# Two Acidic Helices on a Basic Face: Designing a Binder for a CRM Domain

The target is a CRM domain-containing protein from a Gammaproteobacteria bacterium; CRM domains are generally known as RNA-binding modules. The chemical problem here is a mixed surface. Much of it is basic: Lys9, Arg12, Lys17 and Arg56 lie on helices, and Lys48 and Lys50 on strands. Beside them run a strand with Gln76, Ser77 and Ile78, and a loop with Gly79 and His80. A binder has to answer the positive charge and still fit snugly against the less charged parts.

Target sequence: MHLSNADKKRFRTIGHKLNPVVIIAQKGLTENIRKEIERALTKQEVIKIKLITCSREDKKAMTEFICGKFGAQCIQSIGHMILLYRSSQKAEPRSS

The starting binder is a 73-residue miniprotein that meets this surface with two helices. Helix 1 faces Arg56, Ile78 and the Gly79-His80 loop; helix 2 runs along Lys9, Arg12, His16 and Gln76.

Starting binder sequence: MSIEELKEMFSDLYEEIEDLAEDGSEELEELEDRVYDAYSKLWDYLEDDDEDEEEILEIGANVYEEIYRALHN

Structure prediction before any mutation:
């Protein structure tokens, strides 16, 4: 799943206006939050999540974990916010 | 100073503005927009490998100083 640099730039501009769909704090990725993220990614290709972590390193690790879990790509991370992208279409059949 | 370090500075500034902007101030929202735009350009640079690294750093640092000063009077 590859997003062009031009599309990433466009989505970052759109992302600024987005409200976060969930807030993830010290309790982490709870089942209710997981369901909300999946629901949001089903409706929209780009979503914003607010991550409240203790350090820059923790934010990076949680971001990678979330991306892996949902098959999403982080296209921006600023302050407490991250933007996730997931195509509504899966990659072509060659990557089953 | 590197592009990554300047990005972190803007990210910290954005975080500070996020907390203050809960009051709905138009001035804070404008500063937030400026920080976001500057941060996004630095992010784009890291993906595009722009030859104007020194110019981007200089512009970014000046923008950071202006916003920091406006935020802190």
């Amino acid at each position: 799943m590859h997003l062009s640099n031009a599309d990433k730039k466009r989505f970052r501009t759109i992302g600024h206006k987005l409200n976060p769909v969930v807030i993830i704090a010290q309790k982490g990725l709870t089942e209710n939050i997981r369901k909300e993220i999946e629901r949001a990614l089903t409706k929209q290709e780009v979503i914003k999540i607010k991550l409240i972590t203790c350090s820059r390193e923790d934010k990076k690790a949680m971001t990678e974990f979330i991306c892996g879990k949902f098959g999403a790509q982080c296209i921006q991370s600023i302050g407490h916010m991250i933007l996730l992208y997931r195509s509504s279409q899966k990659a072509e059949p060659r990557s089953s | 100073m590197s592009i990554e370090e300047l990005k972190e500075m803007f990210s910290d500034l954005y975080e500070e503005i996020e907390d203050l902007a809960e009051d709905g101030s138009e001035e804070l929202e404008e500063l937030e927009d400026r920080v976001y735009d500057a941060y996004s350009k630095l992010w784009d640079y890291l993906e595009d490998d722009d030859e104007d690294e020194e110019e981007i750093l200089e512009i970014g640092a000046n923008v950071y100083e202006e916003i920091y000063r406006a935020l802190h009077n």

Both the structures and the outcomes below are computed, by predicting each complex and judging its interface; nothing here has been measured. Each step mutates the running best, and its mutations are carried forward only if the result is predicted to be better.

## Step 1: Lysine in place of Glu8 and Glu18, glutamate in place of Asp33

Against the running best, lysine in place of Glu8 and Glu18, with glutamate in place of Asp33, is predicted to leave a far poorer binder. In helix 1, Glu8 forms a salt bridge with the target's Arg56, while Glu18 only grazes the loop around His80. In helix 2, Asp33 hydrogen-bonds to the target's His16. With all three changed, the model no longer places the binder reliably. A likely reason is charge: two lysines now face an already basic surface. The starting design remains the running best.

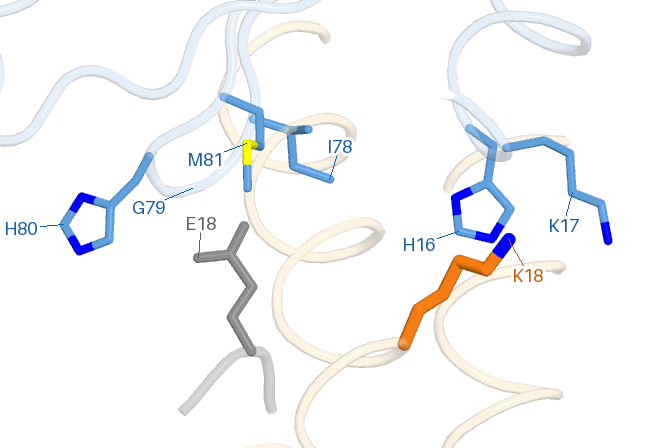
Lysine in place of Glu18, laid onto the earlier design's pose, near target residues His16, Lys17, Ile78, Gly79, His80 and Met81; the old side chain is gray, the new one orange and the target's residues blue. Here and below, any dashes link polar atoms that lie close in one sampled model; the discussion ignores those that don't recur across predictions.

## Step 2: Leucine in place of Ser40 and Trp43, methionine in place of Glu47

A note on leucine in place of Ser40 and Trp43, with methionine in place of Glu47: the trio is predicted to weaken affinity for the target severely. All three sit on helix 2. Ser40 hydrogen-bonds to the target's Gln76, Trp43 packs on Arg12, Ile75, Gln76 and Ser77, and Glu47 makes salt bridges with Lys8 and Arg12. None of these contacts can be relied on in the variant, whose docking is uncertain. Losing Glu47's charge beside two basic residues may be part of the cause, though the three mutations cannot be separated. The starting design stays.

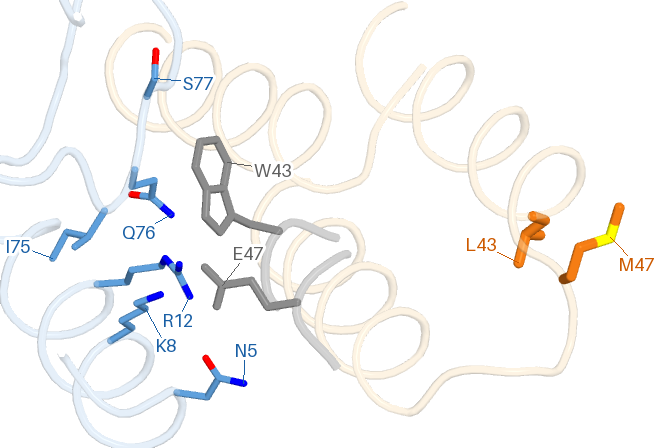
Leucine in place of Trp43 and methionine in place of Glu47, laid onto the earlier design's pose, near target residues Asn5, Lys8, Arg12, Ile75, Gln76 and Ser77.

## Step 3: Alanine in place of Glu15, phenylalanine in place of Tyr36

Binding to the target under alanine in place of Glu15 and phenylalanine in place of Tyr36 is predicted to be badly impaired. Glu15, on helix 1, hydrogen-bonds to the target's His80 and packs against it. Tyr36, on helix 2, packs on His16, Gln76 and Ile78, and hydrogen-bonds to Gln76 and to the backbone of Arg12 and His16. The variant gives no dependable placement. Both mutations remove polar groups, so the shared loss of hydrogen bonds may matter in this design; which mutation costs more is unknown. The starting design stays.

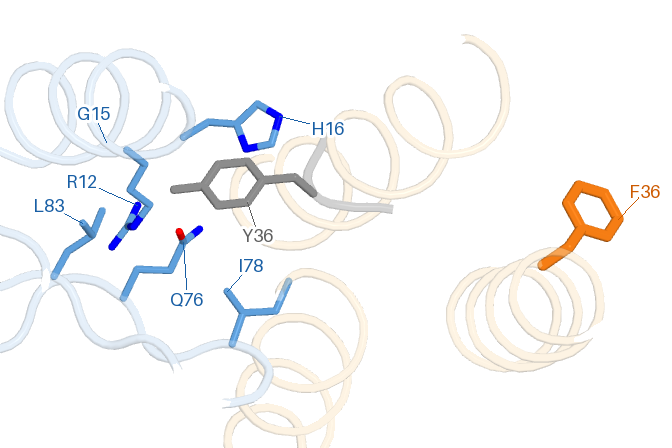
Phenylalanine in place of Tyr36, laid onto the earlier design's pose, near target residues Arg12, Gly15, His16, Gln76, Ile78 and Leu83.

## Step 4: Lysine in place of Tyr14, glutamate in place of Asp48

The thing to know about lysine in place of Tyr14 with glutamate in place of Asp48 is that the pair is predicted to weaken the interaction with the target greatly. Tyr14, on helix 1, packs on the target's Ile78. Asp48, toward the far end of the helix 2 contacts, hydrogen-bonds to Asn5 and pairs with Lys9. Once more the predicted pose is not trustworthy. Lysine trades an aromatic ring for a positive charge, a plausible handicap on this surface, while glutamate keeps the charge of Asp48 but is longer. The starting design is still the running best.

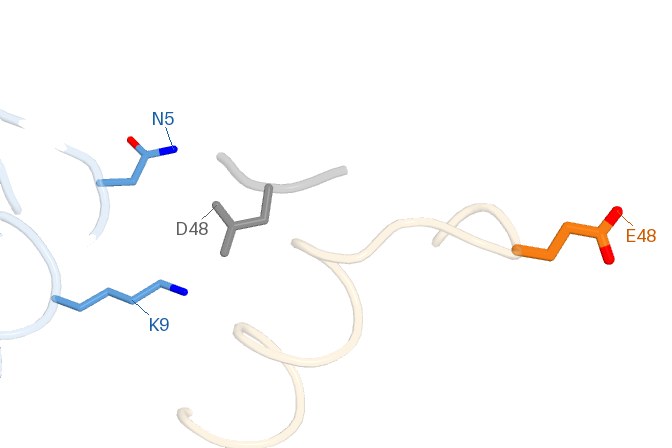
Glutamate in place of Asp48, laid onto the earlier design's pose, near target residues Asn5 and Lys9.

## Step 5: Tyrosine in place of Glu32, glutamate in place of Trp43

Mutant with tyrosine in place of Glu32 and glutamate in place of Trp43; target binding enhanced, according to the prediction. Both positions are on helix 2. Glu32 hardly meets the target, whereas Tyr32 packs on His16. Trp43 gives up its contacts with Ile75 and Ser77, but Glu43 forms a salt bridge with Arg12 and a hydrogen bond to Gln76. Some neighboring contacts go, including the hydrogen bond from Tyr36 to the backbone of His16. The new acid opposite Arg12 probably helps, although Tyr32 may share the credit. Both mutations are carried forward.

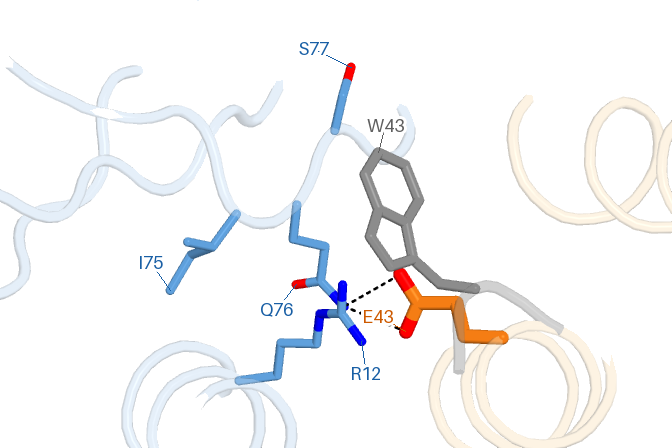
Glutamate in place of Trp43, near target residues Arg12, Ile75, Gln76 and Ser77.

## Step 6: Glutamate in place of Asp12, arginine in place of Glu43

Against the running best, glutamate in place of Asp12 with arginine in place of Glu43 is predicted to leave a much poorer binder. Asp12, on helix 1, pairs with the target's Arg56; Glu43, on helix 2, pairs with Arg12 and hydrogen-bonds to Gln76. In the variant the binder's position becomes unclear. Arginine at position 43 would set positive charge against positive charge, a likely source of trouble, but the longer acid at position 12 cannot be cleared. Neither mutation is kept.

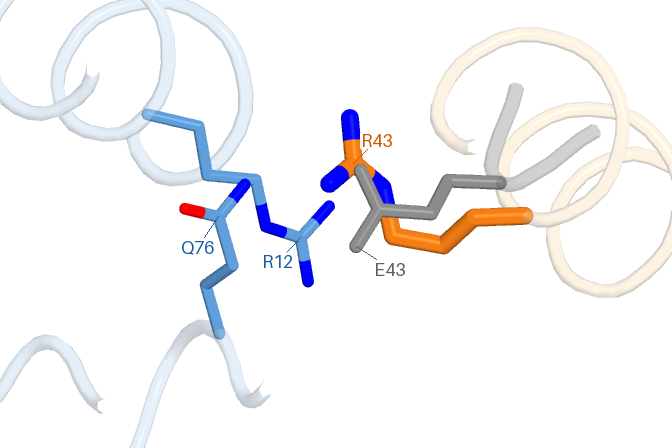
Arginine in place of Glu43, near target residues Arg12 and Gln76.

## Step 7: Asparagine in place of Tyr36, lysine in place of Glu43

A note on asparagine in place of Tyr36 with lysine in place of Glu43: together they are predicted to weaken affinity for the target by a wide margin. Tyr36 packs on the target's His16 and Gln76 and hydrogen-bonds to Gln76 and to the backbone of Arg12. Glu43 again supplies the salt bridge with Arg12. No well-defined complex emerges from the variant. Asparagine has no ring to pack, and lysine reverses a favorable charge; either could contribute. The running best is unchanged.

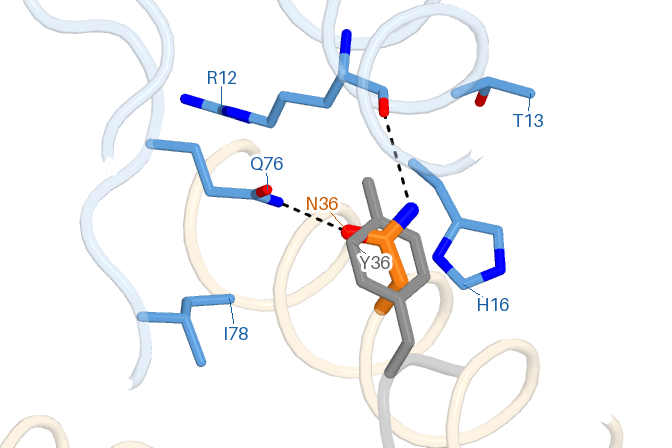
Asparagine in place of Tyr36, near target residues Arg12, Thr13, His16, Gln76 and Ile78.

## Step 8: Histidine in place of Tyr14, asparagine in place of Glu15

Binding to the target under histidine in place of Tyr14 and asparagine in place of Glu15 is predicted to be impaired. Yet the local contacts, on helix 1, look much alike. His14 still packs on the target's Ile78, and Asn15 still touches Gly79 and His80, even adding a hydrogen bond to the backbone of His80. Nearby, Glu18 loses its own hydrogen bond to that backbone. The contacts do little to explain the decline; the smaller ring at position 14 may fit less well. Neither mutation is kept.

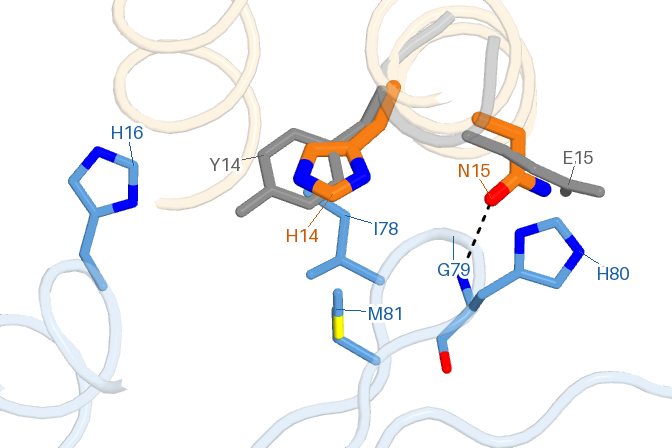
Histidine in place of Tyr14 and asparagine in place of Glu15, near target residues His16, Ile78, Gly79, His80 and Met81.

## Step 9: Aspartate in place of Glu8, phenylalanine in place of Tyr36

The thing to know about aspartate in place of Glu8 with phenylalanine in place of Tyr36 is that the pair is predicted to strengthen the interaction with the target. On helix 1, Asp8 keeps both the packing and the salt bridge with Arg56. On helix 2, Phe36 loses the hydrogen bonds of Tyr36 but packs on Arg12, Thr13, His16 and Gln76, a broader set. That wider aromatic packing may repay the lost polar contacts. Phenylalanine also appeared in Step 3, with a different partner and background, so context evidently matters. Both mutations are carried forward.

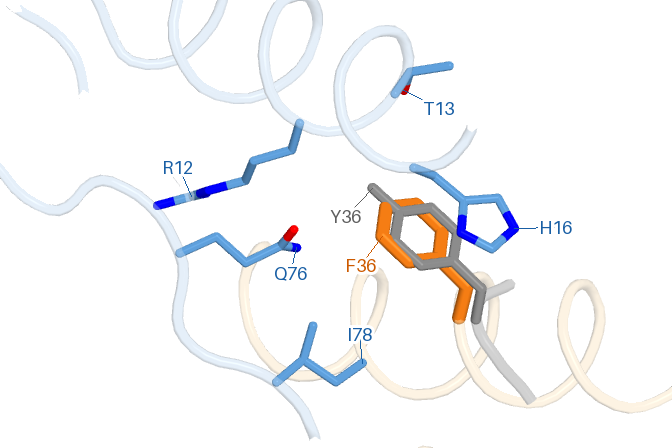
Phenylalanine in place of Tyr36, near target residues Arg12, Thr13, His16, Gln76 and Ile78.

## Step 10: Leucine in place of Glu15, histidine in place of Asp33

Mutant with leucine in place of Glu15 and histidine in place of Asp33; target binding strongly diminished, as modeled. Leu15, on helix 1, still packs on the target's Gly79 and His80 but loses the hydrogen bond to His80. On helix 2, His33 keeps a hydrogen bond to His16 and gives up the salt bridge that Asp33 made with Lys17. Losing an acid beside Lys17 is a reasonable suspect, though leucine may contribute. The running best stands.

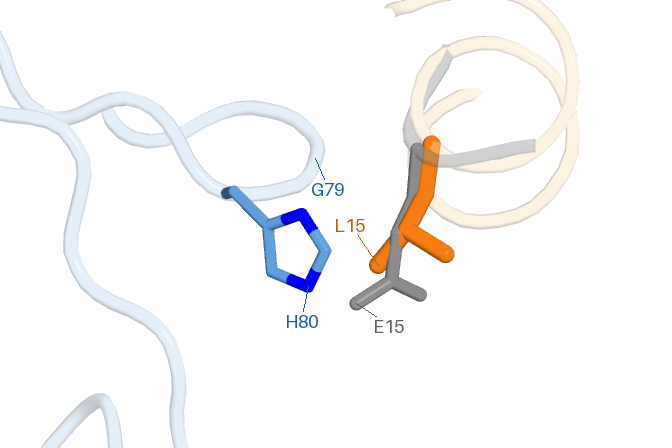
Leucine in place of Glu15, near target residues Gly79 and His80.

## Step 11: Methionine in place of Tyr39, alanine in place of Glu43

Against the running best, methionine in place of Tyr39 with alanine in place of Glu43 is predicted to leave a far poorer binder. Both are on helix 2. Tyr39 packs on the target's Ile78 and hydrogen-bonds to the backbone of Ser77; Glu43 holds Arg12 and Gln76. The variant's pose cannot be trusted. Methionine cannot replace the tyrosine's hydrogen bond, nor alanine the glutamate's charge, so both losses are plausible causes. Neither mutation is kept.

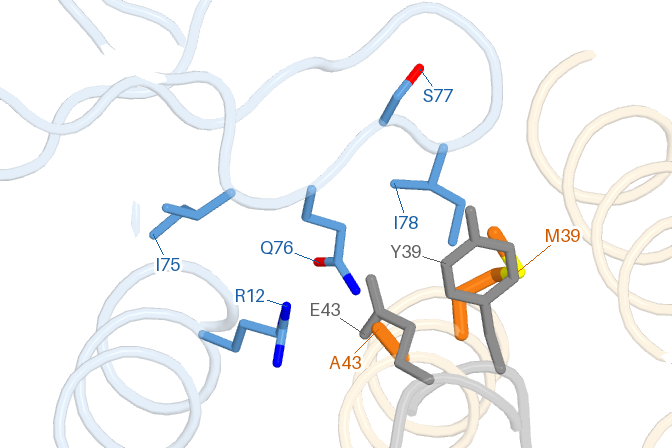
Methionine in place of Tyr39 and alanine in place of Glu43, near target residues Arg12, Ile75, Gln76, Ser77 and Ile78.

## Step 12: Glycine in place of Asp44, alanine in place of Glu47

A note on glycine in place of Asp44 with alanine in place of Glu47: the pair is predicted to weaken affinity for the target heavily. On helix 2, Asp44 packs on the target's Lys9, while Glu47 packs on Asn5 and forms a salt bridge with Arg12. The model loses its grip on where the binder sits. Two acids vanish from a basic stretch, and glycine also tends to loosen helices; either effect may be at work. The running best is unchanged.

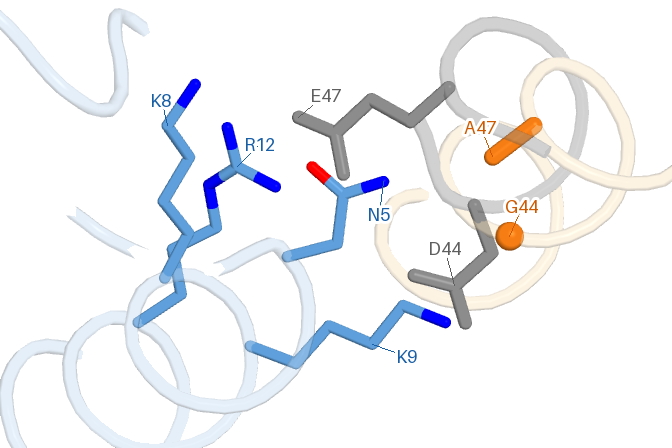
Alanine in place of Glu47 and glycine in place of Asp44, laid onto the earlier design's pose, near target residues Asn5, Lys8, Lys9 and Arg12.

## Step 13: Alanine in place of Glu15, tyrosine in place of Phe36

Binding to the target under alanine in place of Glu15 and tyrosine in place of Phe36 is predicted to be impaired. Ala15 still packs on the target's Gly79 and His80, without the hydrogen bond to His80. Tyr36 regains its hydrogen bonds to Gln76 and the backbone of Arg12 but no longer packs on Arg12 or Thr13. Elsewhere, Asp33 loses its salt bridge with Lys17. The narrower packing at position 36 may count against the pair, but alanine's share is unresolved. Neither mutation is kept.

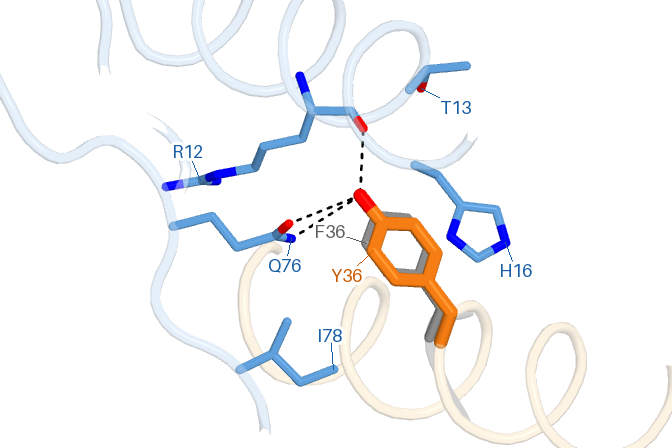
Tyrosine in place of Phe36, near target residues Arg12, Thr13, His16, Gln76 and Ile78.

## Step 14: Asparagine in place of Asp8, leucine in place of Phe36

The thing to know about asparagine in place of Asp8 with leucine in place of Phe36 is that the pair is predicted to weaken the interaction with the target. Asn8 still packs on Arg56 and hydrogen-bonds to it, but the salt bridge is gone. Leu36 reaches His16 and Ile78, not Arg12, Thr13 or Gln76. Tyr14 also loses its contacts with His16. A lost charge and a lost aromatic ring both fit the decline, and the pair does not separate them. The running best stands.

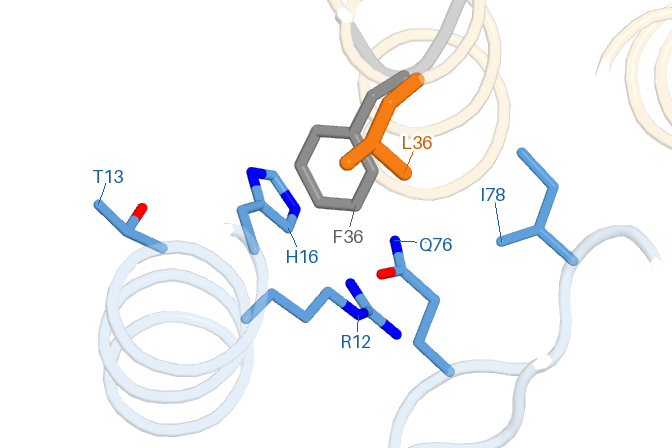
Leucine in place of Phe36, near target residues Arg12, Thr13, His16, Gln76 and Ile78.

## Step 15: Methionine in place of Tyr14, glutamine in place of Glu15, aspartate in place of Tyr39

Mutant with methionine in place of Tyr14, glutamine in place of Glu15 and aspartate in place of Tyr39; target binding much diminished, by prediction. Met14 keeps its packing on the target's Ile78 and Gly79 but loses His16. Gln15 loses its hydrogen bond to His80. Asp39 exchanges the hydrogen bond to the backbone of Ser77 for one to Gln76. The whole binder shifts, and Tyr32 no longer packs on His16. Losing two tyrosines may undermine the fit, but the shift blurs any single cause. None of the three is kept.

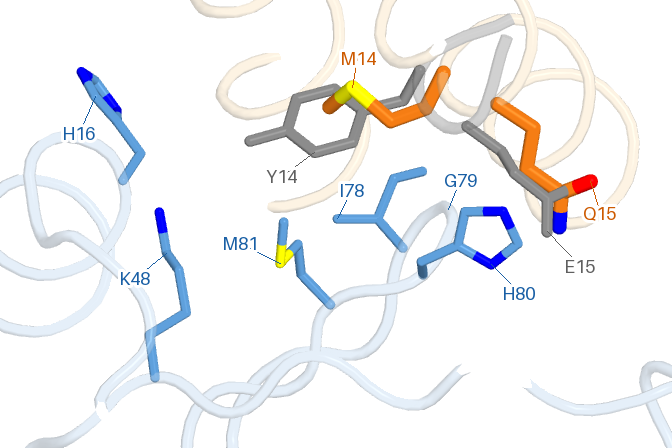
Methionine in place of Tyr14 and glutamine in place of Glu15, near target residues His16, Lys48, Ile78, Gly79, His80 and Met81.

## Step 16: Alanine in place of Glu15, aspartate in place of Glu18, methionine in place of Ser40

Against the running best, alanine in place of Glu15, aspartate in place of Glu18 and methionine in place of Ser40 are together predicted to leave a far better binder. Ala15 still packs on the target's Gly79 and His80. Asp18 forms a salt bridge with Lys50, replacing the one from Glu22, and Asp19 now hydrogen-bonds to His80. On helix 2, Met40 packs on Arg12, where Ser40 made little contact. The new packing and the rearranged charges may both help; the credit is shared. All three mutations are carried forward.

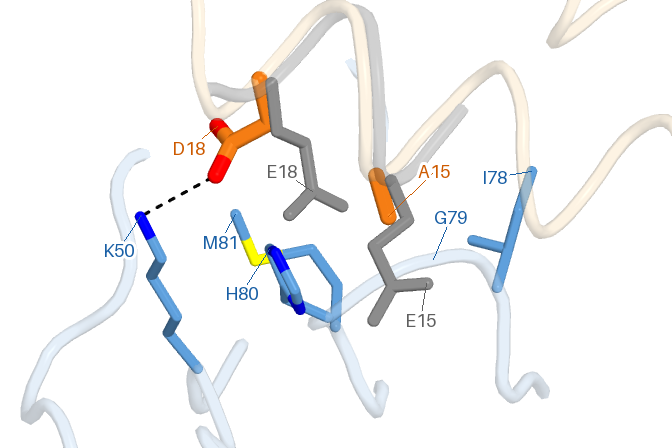
Aspartate in place of Glu18 and alanine in place of Glu15, near target residues Lys50, Ile78, Gly79, His80 and Met81.

## Step 17: Glutamate in place of Asp18, arginine in place of Glu30, isoleucine in place of Tyr39

A note on glutamate in place of Asp18, arginine in place of Glu30 and isoleucine in place of Tyr39: the set is predicted to weaken affinity for the target. Glu18 packs on His80 and Met81 but loses the salt bridge with Lys50. Position 30 has no lasting target contact before or after. Ile39 still packs on Ile78 without the hydrogen bond to the backbone of Ser77. Those two lost polar contacts may explain the decline, in unknown proportion. None of the three is kept.

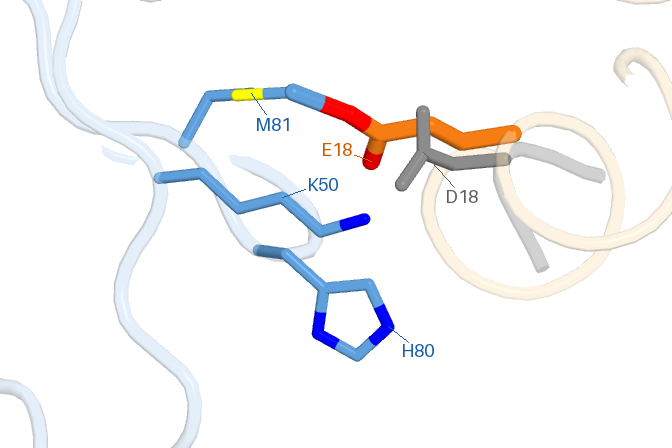
Glutamate in place of Asp18, near target residues Lys50, His80 and Met81.

## The overall best design

The best design is the one from Step 16, predicted to be far better than the start. It carries Asp8, Ala15, Asp18, Tyr32, Phe36, Met40 and Glu43.

Final binder sequence: MSIEELKDMFSDLYAEIDDLAEDGSEELEELYDRVFDAYMKLEDYLEDDDEDEEEILEIGANVYEEIYRALHN

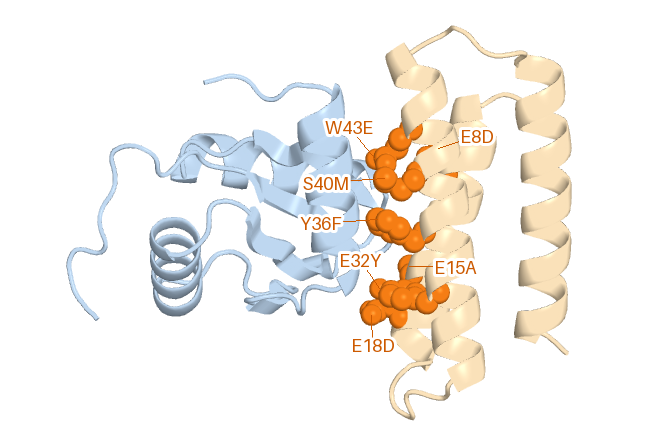
The whole final complex, with the target in pale blue, the binder in pale orange, and the side chains that differ from the start as orange spheres.

## What this target wants from a binder

The predictions favor acids facing the basic residues. On helix 1, Asp8 and Asp12 pair with the target's Arg56, and Asp18 with Lys50. On helix 2, Asp33 pairs with Lys17, Glu43 and Glu47 with Arg12, and Asp44 and Asp48 with Lys9. Position 43 gives the most consistent evidence: glutamate arrived with an improvement, while leucine, arginine, lysine and alanine all came in sets that fared far worse. Length may matter too, since aspartate at position 18 sits in the best design and the set restoring glutamate did worse.

Between the charges, the predictions favor aromatic side chains: Tyr14 near Ile78 and His16, Tyr32 on His16, Phe36 across Arg12, Thr13, His16 and Gln76, and Tyr39 on Ile78 and the backbone of Ser77. No replacement tried at 14 or 39 was kept, though each came with other mutations. Small Ala15 is tolerated against the Gly79-His80 loop, and Met40 adds packing on Arg12.

What to avoid, on this evidence, is positive charge facing the basic patch, or stripping acids from helix 2. A last caution concerns context: alanine at 15 and phenylalanine at 36 failed together in the starting design, yet both belong to the best one. A mutation is best judged with its neighbors.